# Side-chain swaps in a minibinder against pyruvate kinase

The target was pyruvate kinase from Gammaproteobacteria, possibly a single domain of it.

Target sequence: MPVVWHAMQDVMRKLLAKVERAEAVCSQEAMDDIILASDVVMVARGDLGVEIGDPELVGIQKALIRRARQLNRAVITATQMMESMITNPMPTRAEVMDVANAVLDGTDAVMLSAETAAGQYPSETVAAMARVLPGGGKNPEHQRF

Starting binder sequence: RRLRELPPPMIILDTAPDDEIDEDDLGAALRIWADQILEYRRGEVDGSPRSFPFRTSEGHTIHFINPEDRR

Folding the sequences together gives this model.
Amino acid sequence: MPVVWHAMQDVMRKLLAKVERAEAVCSQEAMDDIILASDVVMVARGDLGVEIGDPELVGIQKALIRRARQLNRAVITATQMMESMITNPMPTRAEVMDVANAVLDGTDAVMLSAETAAGQYPSETVAAMARVLPGGGKNPEHQRF
Amino acid sequence: RRLRELPPPMIILDTAPDDEIDEDDLGAALRIWADQILEYRRGEVDGSPRSFPFRTSEGHTIHFINPEDRR
């Protein structure tokens, strides 16, 4: 008879999977396993980029986002979104394009942490992020939320 | 009926000064957010998710911001 194994898998689900290591993305099966084991998937790009290399990162980010959505999980794109704004009042063009790409990939959220928690320009950072997201730059009232 | 169009992405702000946040607090906040996103996708609620704050046990706030939110 089957199978204590299947029942045990149903019990062990995490709230958040931070995808930051190469073994999580080495195959479709590995990606599916980690996505299905969690409620929320976070693409932790800083550590993931170190693990797999920057040239591979954009493709893997896109694949993770697409697959998380297909498997009905919420997905966050995180780390290094507007890191230069810790010390600068405006984002770089590369940062703007990076956020725009995450939007085109279908991310459910983008995350700011050090940029707003420790940075010199927290309000400007949120405003800059909001302008890149659909609808956010067209109505100033959204900035007051 | 067809699936709803995707809402615009939300912005998640972590306001903890040293980039550390209690993993249990983060998990709880993300569960609330994820439930709203998934309820919207399944057609169980009419409006896209609204902005909301989550207060951590350490006194910090995680903000979930819908850039299209209106009152």

All structures and binding outcomes here came from computation, and none was measured.

## 1. A16W and L38D

The binder's loop residue A16 grazed target A117, while L38, in its first helix, rested against target N72. Together, the swaps weakened predicted affinity, and the starting sequence remained the working design.

W16 still only grazed A117, and D38 had no lasting partner, although binder L13 gained contact with target T116. Trading leucine packing for an unpaired charge may have been costly, but neither swap was tested alone.

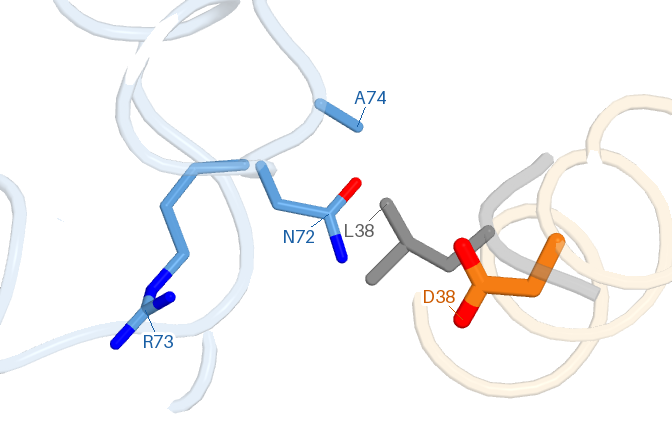
L38D beside target N72, R73 and A74, with the old side chain in gray, the new one in orange and target residues in blue. Throughout, dashed lines are the polar contacts of just the one model drawn; the text counts only contacts that most of the models share.

## 2. D14L

D14, in the binder's first strand, hydrogen-bonded backbone to backbone with target L112 and lay against target S113. With leucine introduced, modelled binding was tighter, and this variant became the working design.

L14 kept those contacts and added a backbone hydrogen bond to target T116, which binder L13 now touched as well. Aspartate is costly to shield from water, so removing its charge may have let the strand settle against the target.

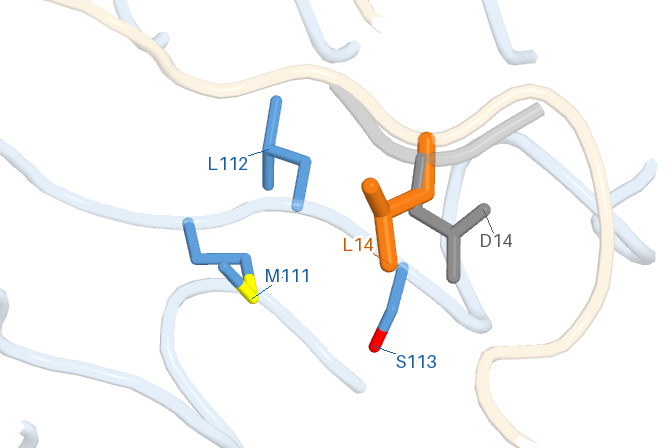
D14L with target M111, L112 and S113.

## 3. G27R

G27, in the binder's first helix, made only glancing contact with target L15. The swap was predicted to leave the binder about equally potent at binding, and it was not kept.

R27 lay against L15, but the fuller contact brought no clear benefit, perhaps because restraining a long, flexible side chain offset the added packing.

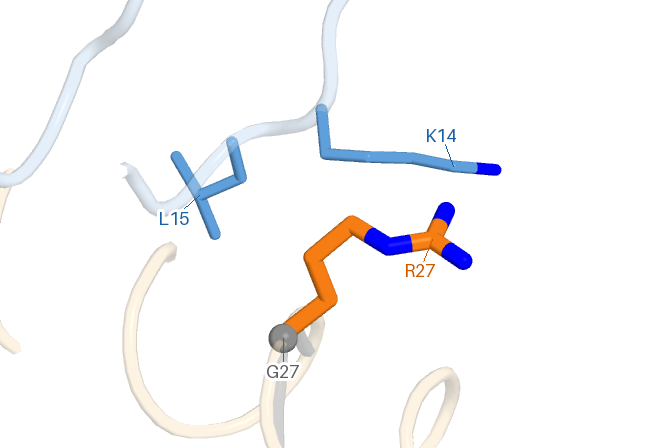
G27R near target K14 and L15.

## 4. L38F

The binder's helical L38 touched target N72. After the swap to phenylalanine, computed affinity was about the same, so leucine stayed.

The ring met target D39, R73 and A74 instead. It apparently exchanged one patch of packing for another of similar worth.

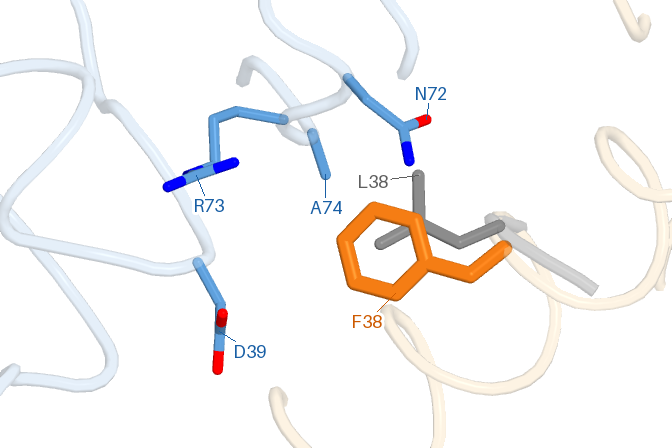
L38F among target D39, N72, R73 and A74.

## 5. I11H and L30S

The binder's strand residue I11 nestled among target L112, M129, A130 and L133, while its helical L30 touched target L16. The prediction classed this variant as roughly affinity-neutral, and neither swap was carried forward.

The binder shifted. H11 took over binder M10's backbone hydrogen bonds to target D108 and V110, and M10 now lay against target V103, T107 and L133. Binder S30 touched target V40, and binder I12 lost target I76. The strand seemed to have slipped by a residue, with methionine perhaps making up for the lost hydrophobic packing.

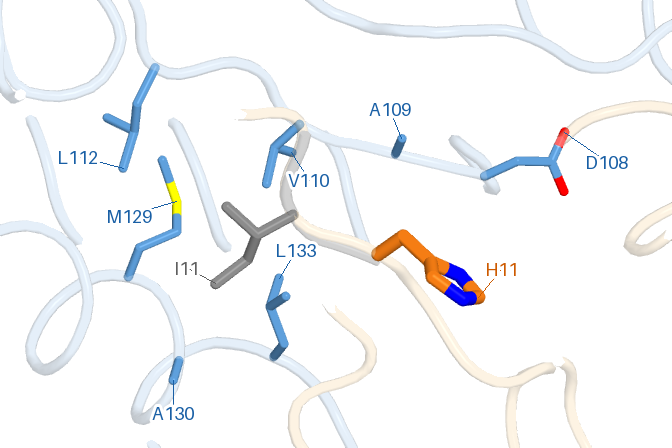
I11H with target D108, A109, V110, L112, M129, A130 and L133.

## 6. L13A

L13, in the binder's first strand, contacted target L112, T116 and V126. The predicted binding outlook for alanine was positive, and the swap joined D14L in the working design.

A13 touched only T116, but binder L14 gained backbone pairing with target A117, and binder I65 reached V126. The smaller side chain probably made room for its neighbours to approach the target.

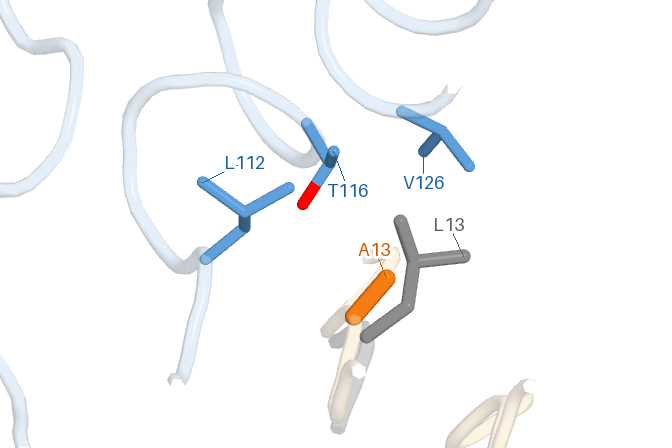
L13A with target L112, T116 and V126.

## 7. I12D

The binder's I12 sat against target I76, A109 and M111, and its backbone paired with V110 and L112 of the target's strand. Aspartate weakened predicted affinity greatly and was discarded.

The binder adopted a different pose, in which D12 had no stable contact with the target. Burying a charge against that hydrophobic patch was probably too costly for the original arrangement to survive.

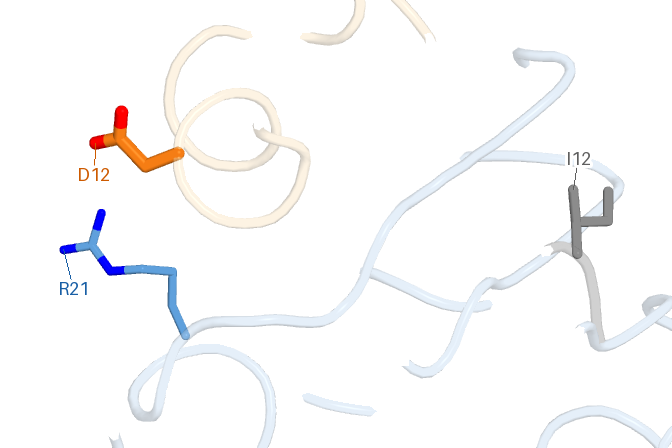
I12D with target R21, the old binder laid onto the new pose.

## 8. P8L and E68Q

Both positions lay in binder loops, P8 against target L133 and P134, and E68 against target G135. With the swaps introduced, modelled binding held roughly steady, and the working design was unchanged.

L8 retained only P134, Q68 had no persistent contact, and binder E5 formed a salt bridge with target R69. Small losses and gains may have cancelled.

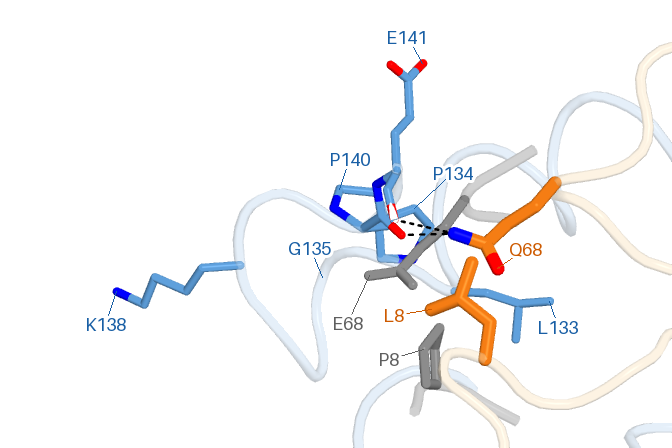
P8L and E68Q with target residues including L133, P134 and G135.

## 9. L6R and R70L

Neither L6 nor R70, both in binder loops, had a lasting contact with the target. The pair of swaps was predicted to make the binder more potent at binding, and both entered the working design.

R6 formed a salt bridge with target D108, hydrogen-bonded to the backbone of target R69 and R73, and lay against R69 and D108. It also came close to R69's like charge. L70 merely brushed target V126 and A130. The arginine's polar network seemed the likelier source of the gain, but no variant separated the two swaps.

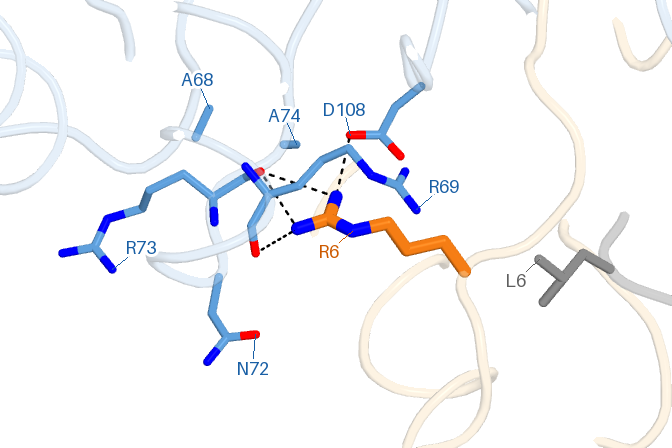
L6R with target residues including R69, R73 and D108, the old binder laid onto the new pose.

## 10. L14M

The binder's L14 made backbone hydrogen bonds with target L112, T116 and A117 and touched target S113. After the swap, expected affinity was essentially the same, and leucine was retained.

M14 reproduced all of these contacts, as might be expected where the main chain did most of the work.

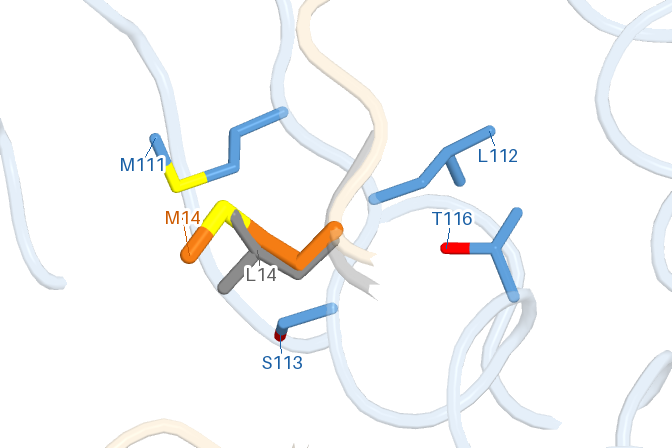
L14M with target M111, L112, S113 and T116.

## 11. I11A

The binder's I11 occupied the hydrophobic patch formed by target L112, M129, A130 and L133. The alanine variant was classed as affinity-reducing in the prediction and was set aside.

A11 only skimmed target V110, M129 and L133, suggesting that a methyl group was too small to fill the space. Histidine had been tolerated here alongside L30S, but in a shifted pose where binder M10 supplied new packing.

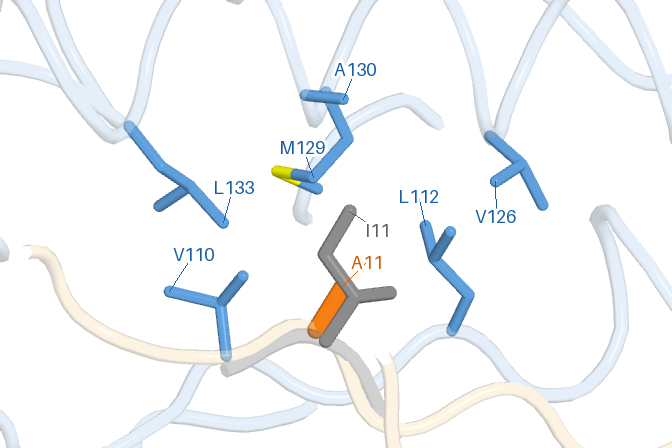
I11A with target V110, L112, V126, M129, A130 and L133.

## 12. M10Y

M10, in the binder's first strand, paired through its backbone with target D108 and V110. The computed binding outlook for tyrosine was negative, so methionine stayed.

Y10 kept the same hydrogen bonds, and the contacts did not explain the loss.

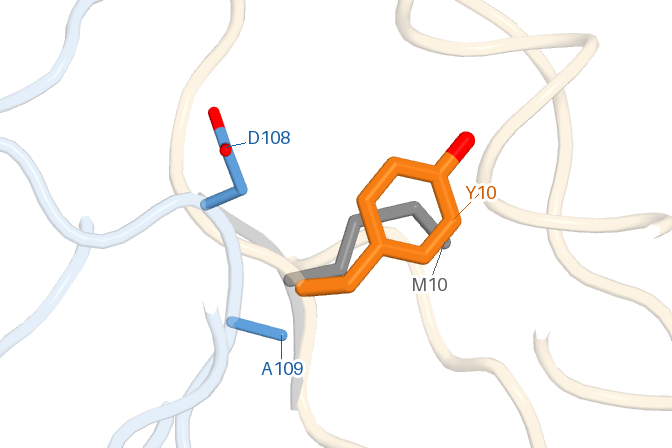
M10Y beside target D108 and A109.

## 13. L14S

Binder L14 leaned on target S113 and held backbone hydrogen bonds with target L112, T116 and A117. Serine left predicted affinity about as it was and was not adopted.

S14 preserved the hydrogen bonds but lost the S113 packing. Binder P17 and W33 gained target A117 and V40, respectively, while binder I11 lost target L112. Since serine, methionine and leucine fared alike, the earlier D14L gain probably owed more to removing aspartate than to adding hydrophobic bulk.

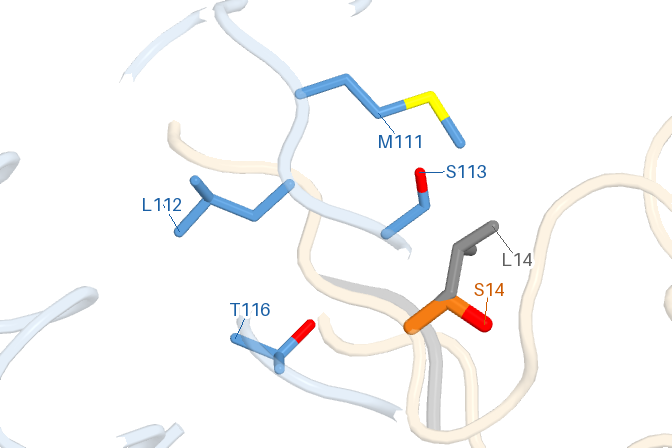
L14S with target M111, L112, S113 and T116.

## 14. M10R

The binder's M10 joined the target strand through backbone hydrogen bonds to D108 and V110. With arginine introduced, modelled binding was far looser, and the swap was dropped.

The pose shifted, and R10 gave up that pairing to lie against target P134 and G135, hydrogen-bonding to the P134 backbone. Among other changes, binder P9 lost target V103 and binder I11 lost target L112, whose backbone gained a bond to binder T15. The charged side chain may have pulled the strand out of alignment, at a cost the new contacts could not repay.

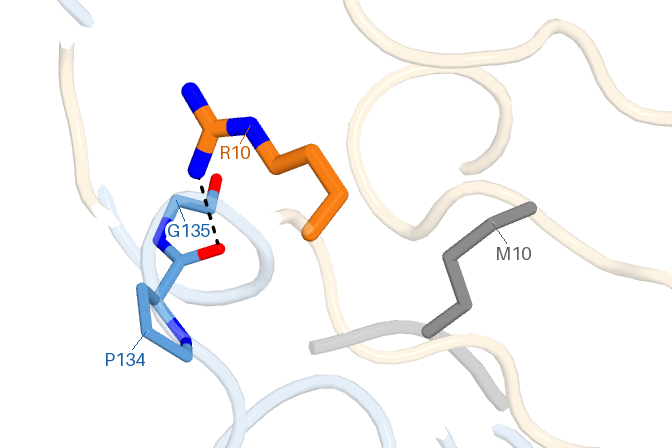
M10R with target P134 and G135, the old binder laid onto the new pose.

## 15. A34G

A34, in the binder's first helix, lightly touched target V40. Glycine was predicted to leave binding potency about equal, and alanine was kept.

G34 made no consistent contact, while binder R31 packed against target K14 and binder D35 formed a salt bridge with it. These may have offset a small loss, or the methyl group may simply have mattered little.

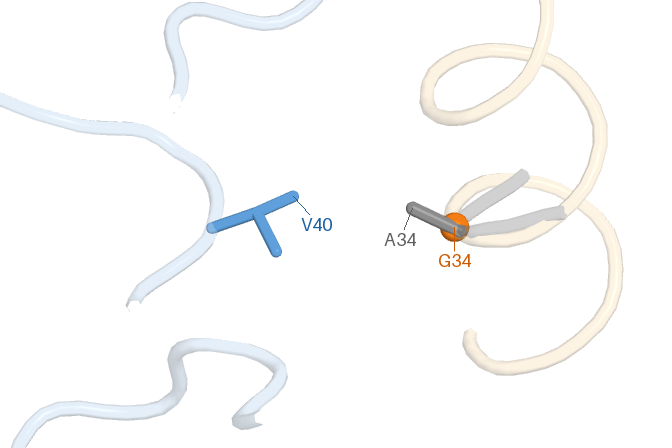
A34G near target V40.

## 16. E68V

The binder's loop residue E68 rested against target G135. After the swap, computed affinity was about the same, and the working design stood.

V68 touched G135 too, suggesting that this contact did not depend on charge.

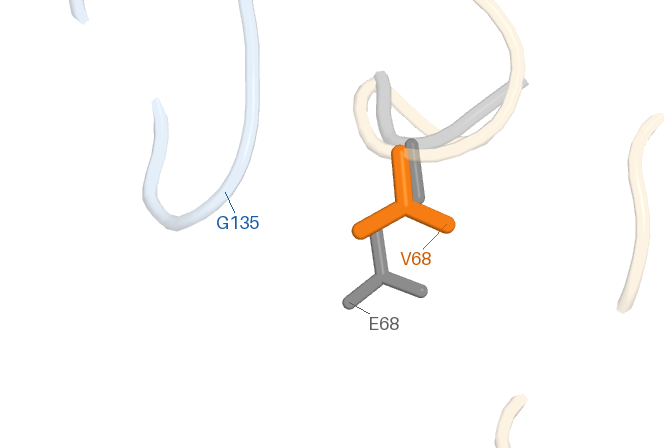
E68V beside target G135.

## The best design and what the target favored

The best design carried L6R, L13A, D14L and R70L. Its predicted binding was far better than that of the start, and its interface was modelled with confidence.

Final binder sequence: RRLRERPPPMIIALTAPDDEIDEDDLGAALRIWADQILEYRRGEVDGSPRSFPFRTSEGHTIHFINPEDLR

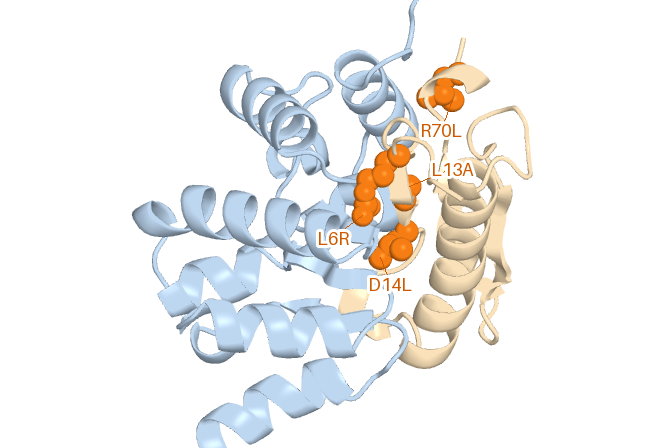
The whole final complex, with the target in pale blue, the binder in pale orange and side chains that differ from the start as orange spheres.

The predictions favored a binder whose strand, from position 10 to 14, paired backbone to backbone with target D108, V110, L112 and A117. Sizeable hydrophobic side chains suited binder positions 11 and 12, with I11 facing target L112, M129, A130 and L133, and I12 facing target I76, A109 and M111. Methionine was the best residue tried at 10, small alanine beat leucine at 13, and each uncharged residue tried at 14 served about equally.

Around the strand, binder P9 lay against target V103 and P134, and the helical L26, L30 and W33 covered a surface including target L16, V40 and I76, though none of these binder residues was swapped alone. Arginine at 6, reaching target D108, was favored together with leucine at 70. Single swaps at binder positions 27, 34, 38 and 68 made little difference.

Above all, the predictions argued against aspartate at 12 and arginine at 10. They also disfavored alanine at 11, tyrosine at 10, aspartate at 14 and the combination of A16W with L38D.